Client: A tryptophan on a strand of the molybdopterin synthase catalytic subunit from Actinomycetes is a landmark of this site. How does my 82-residue minibinder meet it?

Target: MITISAVSGEPLDVTEHLRAVASPSAGATALFVGTVRDNDPDAAGRVVLLEYSAHPDAERVLGEITASLDTDDVRLAVSHRVGDLAVGDVAIVCAVSSVHRAAAYEVNRELVERVKAELPVWKKQVESDGASAWIGLGGLA

Starting binder: EEFDYDLSDDELKEIVEKTIEAAKKGEKYYILGKGFMMDIEDGELVLFAAFYDKEKLIKFYKKLKKIVKKNYGKKLKLVLPQ

Modelled complex:
Amino acid sequence: MITISAVSGEPLDVTEHLRAVASPSAGATALFVGTVRDNDPDAAGRVVLLEYSAHPDAERVLGEITASLDTDDVRLAVSHRVGDLAVGDVAIVCAVSSVHRAAAYEVNRELVERVKAELPVWKKQVESDGASAWIGLGGLA
Amino acid sequence: EEFDYDLSDDELKEIVEKTIEAAKKGEKYYILGKGFMMDIEDGELVLFAAFYDKEKLIKFYKKLKKIVKKNYGKKLKLVLPQ
Repeated sequence: MITISAVSGEPLDVTEHLRAVASPSAGATALFVGTVRDNDPDAAGRVVLLEYSAHPDAERVLGEITASLDTDDVRLAVSHRVGDLAVGDVAIVCAVSSVHRAAAYEVNRELVERVKAELPVWKKQVESDGASAWIGLGGLA
Repeated sequence: EEFDYDLSDDELKEIVEKTIEAAKKGEKYYILGKGFMMDIEDGELVLFAAFYDKEKLIKFYKKLKKIVKKNYGKKLKLVLPQ
């Protein structure tokens, strides 16, 4: 069951996602929380901001990813943030519950990997000196 | 629906011109299709791509890069998701 599948310009609520997948029949919940860090190895200085841009199709694509992983055995909640994020802000929340931990972990891992590979969002890193660069810039490697 | 990688030279030129026009109007991005959009930044064109077939994207990007250089005297950058 898909309980949340959203691309949001508003701060993400981790606890809301845990509640959304809670069930008396679910003995396990797996959670992934991606946050903005200030020490990216590709940065010359400290990161102070990430700017997430999204294709207009991003929420529909997220729905397709979650639909492809949805079964009667799991509850899914996922959101991705867009716009300007400060260091420590939550960029992504993925929560998956199931009867047993094996399914919860496996589906959550796949959800995170699919979102990172397929969701049409791109991030620009802004550093303390005002320099900025797209993450993922370059040729096809 | 999948992105159409088999655009003609005239269609590619139209995409570039529409991107430049959108930027002049202060619009952020020109939408090319599912998972693809373009912008102009510091006088250079930027292609944003997701949901790609790697082999088809390479061919499309190389063709577009040649047109951008030949007809508009600009560079084309590619940005992929993390």

Consultant: That is target W122, surrounded by binder M37, F48, V79 and P81. Every structure and outcome here is a computed prediction, with no binding measurements behind it. We compare each variant with the reference, the best design so far.

Client: Binder loop residue K34 forms a salt bridge with target E64 but sits near the like charge of target R60. What does K34S do?

Consultant: Predicted binding is reduced. The binder has no reliable placement, so contacts cannot tell us why.

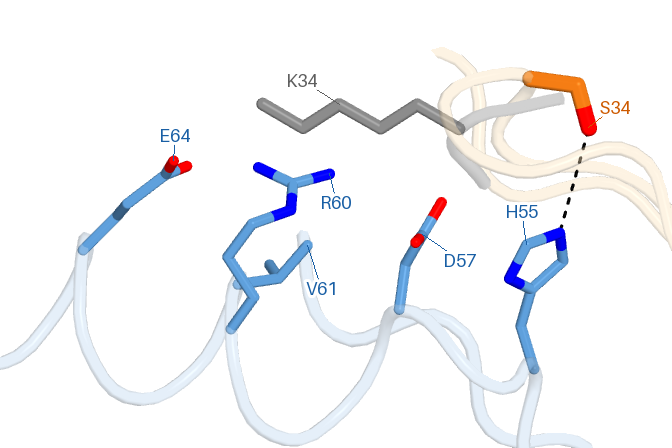
K34S near target R60 and E64, with the old side chain gray, the new one orange and target residues blue. Only one of the repeated predictions is pictured each time, with dashes for its possible hydrogen bonds; only those that persist from model to model count as bonds in the text.

Client: And E41S, in strand 2? The glutamate pairs with target K124 and both hydrogen-bonds to and rests against target W134.

Consultant: It ranks lower. Serine hydrogen-bonds to both, and binder D42 picks up a salt bridge to K124, but that apparently cannot replace the original charge pair.

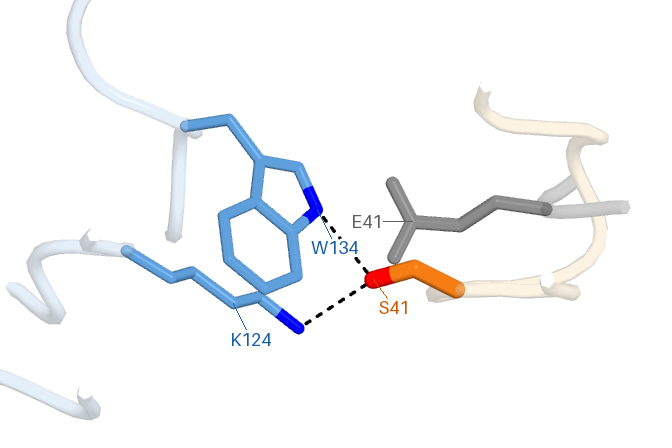
E41S beside target K124 and W134.

Client: L57, in helix 2, leans on target L140. What about L57G?

Consultant: It comes out far behind, and its placement is uncertain. Glycine probably costs both hydrophobic contact and helix stability.

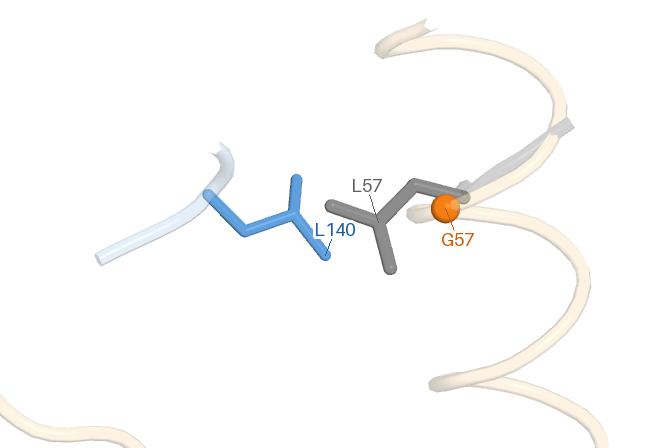
L57G beside target L140.

Client: F51G removes a loop ring that lies against target V61, E118 and P120. How does it fare?

Consultant: It is predicted to boost binding greatly and becomes the reference. Glycine only grazes target A117 and E118, while binder A50 gains contact with target W122. Less bulk may let the adjoining strand settle closer.

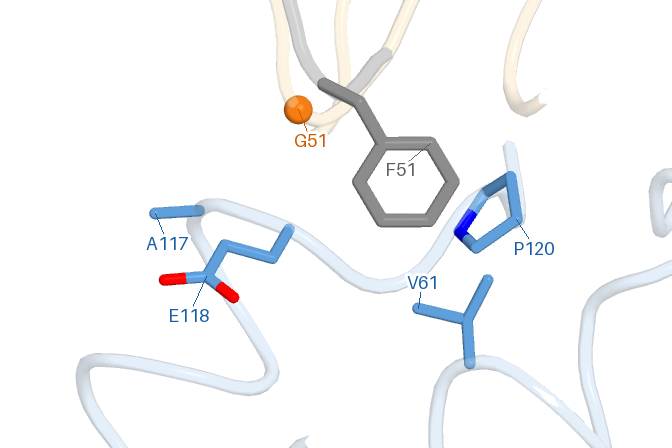
F51G among target V61, A117, E118 and P120.

Client: With G51 kept, what about K28H/I31Y/K54F/L57V? Loop residue K28 has no stable contact, and I31 in strand 1 meets target P56. In helix 2, K54 brushes target L140 and L57 presses against it.

Consultant: This variant ranks far lower. Y31 just reaches target H55, the other new residues make no lasting contact, and binder A50 loses target W122. Shortening L57 may contribute, though no edit is isolated.

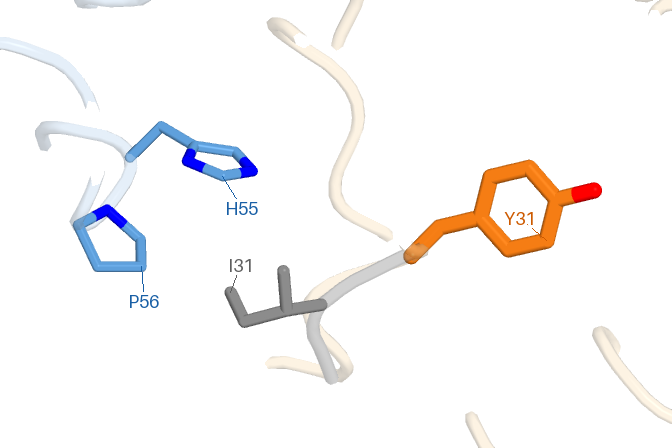
I31Y beside target H55 and P56.

Client: And I31Y/K34S/G35R/D39M? I31 touches target P56, and K34 lies by target R60 and E64. In strand 2, G35 hydrogen-bonds through its backbone to target H55, while D39 has no regular partner.

Consultant: Predicted binding is improved, and all four edits join the reference. Y31 covers target H55 and P56, S34 hydrogen-bonds to target D57 and R60, and M39 reaches target W134. R35 lies along target V61 and pairs with target E64 and E118. Arginine may take over the lysine's charge pairing, which could explain why K34S fares differently here, but the credit belongs to the set.

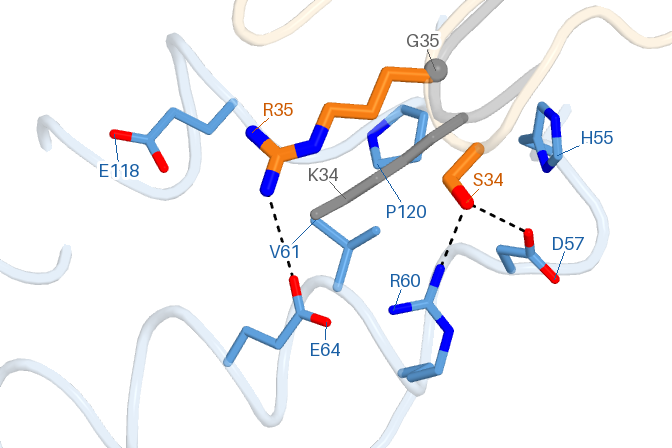
K34S and G35R near target D57, R60, E64 and E118.

Client: P81, in the binder's tail, touches target W122. What happens with P81I?

Consultant: It is inferior by the score. Isoleucine meets target W134 and I135 instead, while binder L57 and I58 lose target L140. Proline's rigidity may help keep this region aligned.

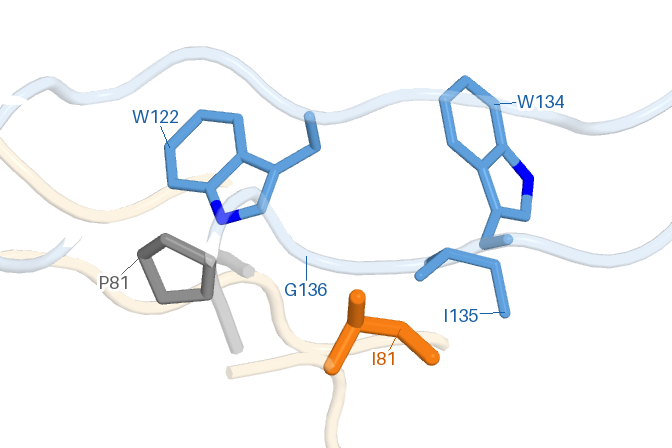
P81I near target W122, W134 and I135, with the old binder laid onto the new pose.

Client: D4N changes a loop residue with no persistent target contact. Does it matter?

Consultant: Predicted binding is essentially unchanged. Asparagine finds no partner either, and the reference keeps D4.

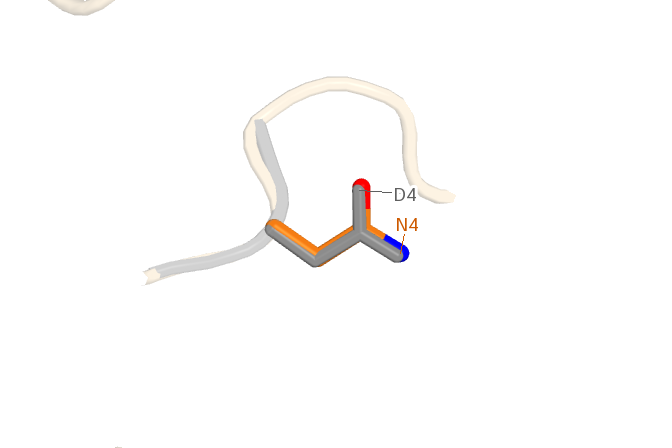
D4N, with no target residue close enough to draw.

Client: What about A22I/Y29W/I40F/V46L? Loop residue Y29 hydrogen-bonds to target S53. The others, in helix 1 and strands 2 and 3, lack stable target contacts.

Consultant: The combination is predicted to diminish binding. W29 and L46 reach target W134, while I22 and F40 stay unengaged. W29 still touches S53 but without the hydrogen bond, and binder F36 loses its backbone bond to target H55. The added packing may not repay those polar losses.

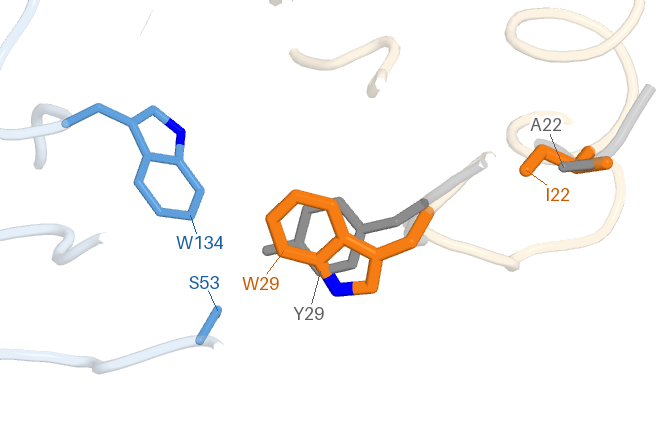
Y29W and A22I, with target S53 and W134.

Client: And Y31H/S34R/M37I/V79T? Y31 covers target H55 and P56, and S34 bonds to target D57 and R60. M37 in strand 2 touches target W122, while V79 in strand 4 touches target W122, W134 and L137.

Consultant: Predicted binding is sharply reduced. H31 keeps its partners, I37 adds target H55, and T79 loses L137. R34 pairs with target E64 as binder R35 loses it, hinting at competition. Backbone bonds to target H55 and G138 also disappear and may matter more.

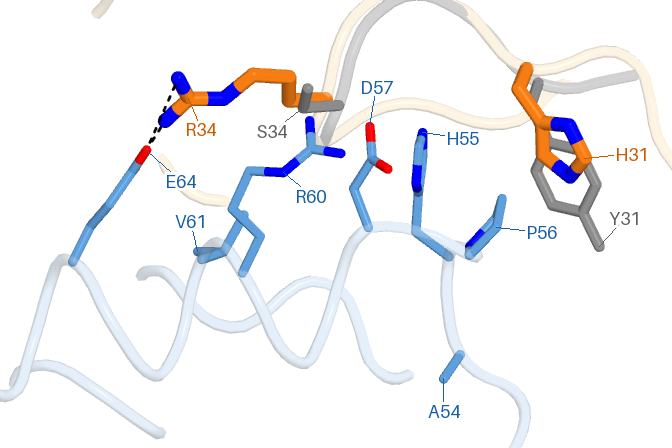
S34R and Y31H near target H55, P56, R60 and E64.

Client: Y31L/G33R/S34T/I58F changes Y31 and S34 again, plus loop residue G33, whose backbone bonds to target H55, and I58, which meets target L140 from helix 2. How does it compare?

Consultant: It comes out far behind in the prediction. The binder shifts: L31 and R33 keep the old contacts, but T34 bonds only to target R60, F58 leaves L140, and binder F36 loses its bond to H55. The added bulk may unseat the binder, though the edits cannot be separated.

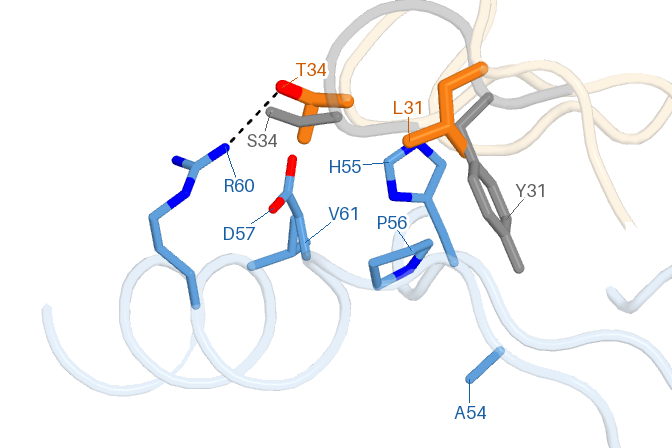
S34T and Y31L near target H55, P56, D57 and R60.

Client: Binder Y61, in helix 2, has no consistent target partner. What does Y61F do?

Consultant: It ranks about level, so Y61 stays. Phenylalanine is equally unengaged, suggesting the hydroxyl matters little.

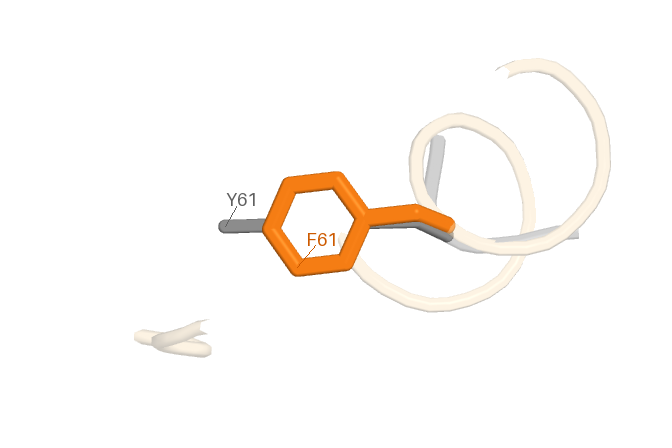
Y61F, with no target residue near enough to show.

Client: R35I replaces the arginine that touches target V61 and pairs with target E64 and E118. What follows?

Consultant: Predicted binding is about the same, and the reference keeps R35. Isoleucine merely skims target H55 and W122, so those salt bridges appear dispensable here, however attractive they look.

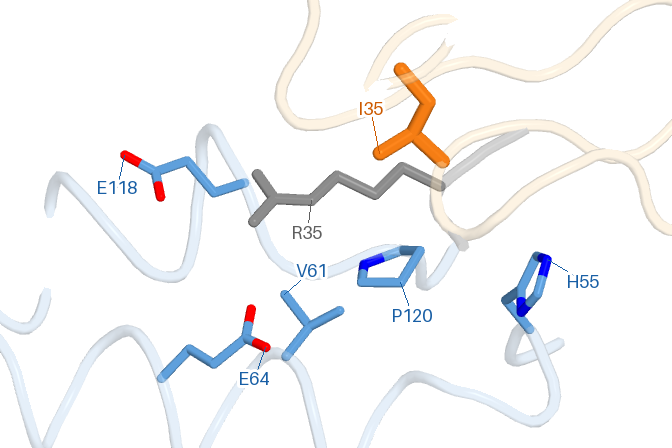
R35I near target H55, V61, E64 and E118.

Client: What about E41S on this reference, where E41 still pairs with target K124 and hydrogen-bonds to target W134?

Consultant: It again ranks lower. This time serine holds neither partner. Both results suggest that glutamate's reach and charge suit this spot.

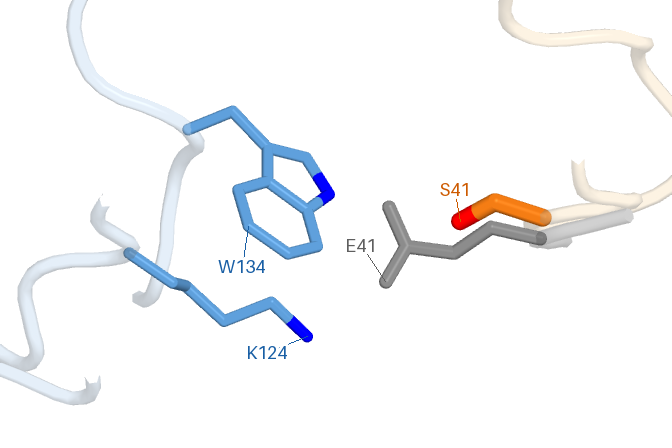
E41S with target K124 and W134.

Client: And R35T/M37R/L57A/Q82S? R35 meets target V61, E64 and E118, M37 meets target W122, L57 meets target L140, and terminal Q82 rests on target I135 and G136.

Consultant: This variant comes out behind. T35 touches target P120, R37 keeps W122 and bonds to target S53, and S82 makes only glancing contacts. A57 loses L140, a plausible contributor since every variant that shortens L57 ranks lower.

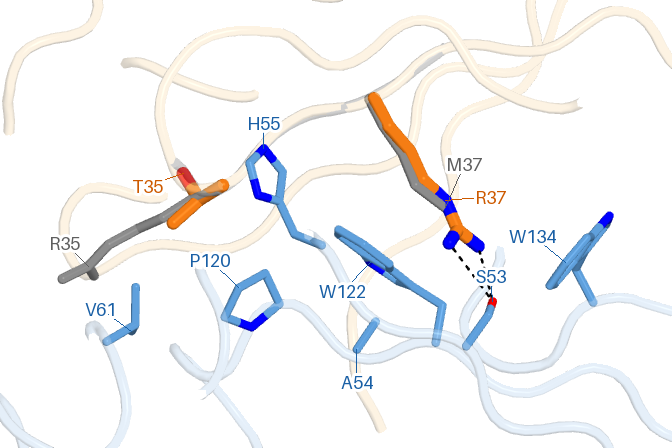
R35T and M37R near target S53, P120 and W122.

Client: E1D/R35M/L78F/Q82R also replaces R35 and Q82. Terminal E1 has no stable partner, while L78 in strand 4 touches target L140 and shares a backbone bond with target G138. What is the result?

Consultant: It is far inferior by the score. D1 stays free, M35 retains target V61, and F78 keeps its contacts while spreading onto target G139. R82 sits near target K123, so charge repulsion is a possible cause, although it is not tested alone.

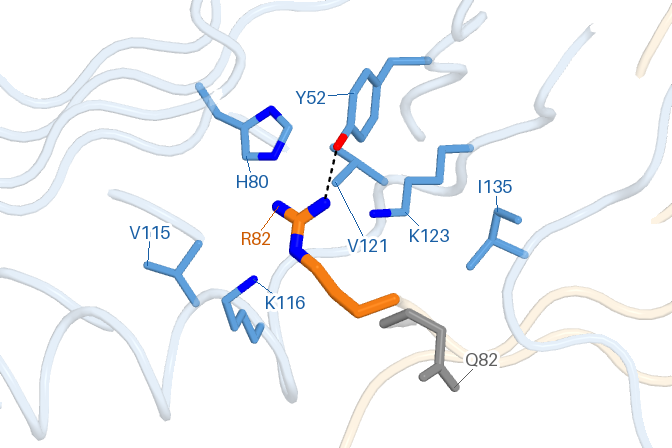
Q82R near target K116, K123 and I135.

Client: What does L78H alone do where the leucine meets target G138 and L140?

Consultant: Predicted binding is effectively unchanged, so L78 stays. Histidine keeps those contacts and adds hydrogen bonds to the backbone of target G139 and L140. These may only offset the cost of removing water from a polar ring.

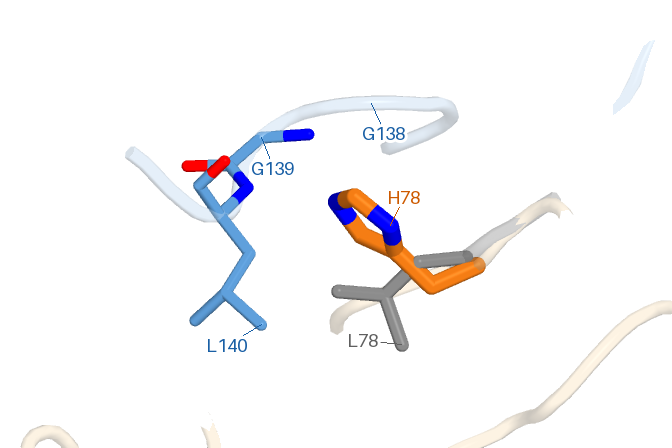
L78H beside target G138, G139 and L140.

Client: Which design is best overall?

Consultant: The one carrying I31Y/K34S/G35R/D39M/F51G ranks far higher than the start, with a confidently predicted interface in which binder G51 shares a backbone hydrogen bond with target A117.

Final binder: EEFDYDLSDDELKEIVEKTIEAAKKGEKYYYLGSRFMMMIEDGELVLFAAGYDKEKLIKFYKKLKKIVKKNYGKKLKLVLPQ

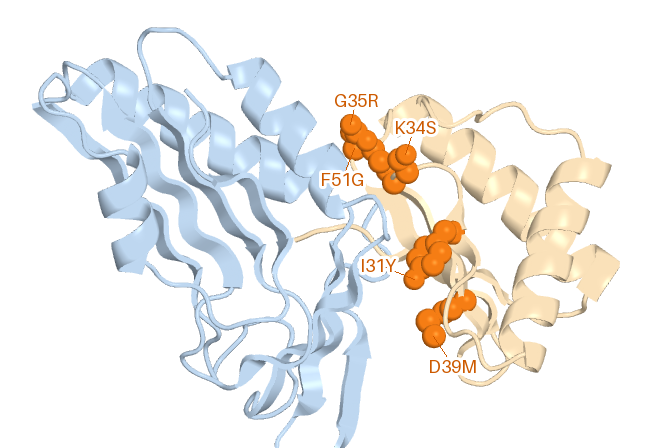
The final complex, with the target pale blue, the binder pale orange and side chains that differ from the start as orange spheres.

Client: So what does this target want from a binder?

Consultant: The predictions favor hydrophobic cover for target W122 and W134, supplied by binder M37, M39, F48, V79 and P81, and aliphatic side chains at binder 57 and 58 against target L140. Backbone hydrogen bonds to target H55, W122, G136 and G138 frame that packing.

Single edits most clearly support binder glycine at 51, glutamate at 41, leucine at 57 and proline at 81. Binder Y31, S34, R35 and M39 are favored as a group, although 35 tolerates isoleucine, as 78 does histidine. The predictions disfavor a bulky ring at 51, shortened side chains at 41 or 57 and, less certainly, positive charge beside target K123 or combinations that break the backbone bonds.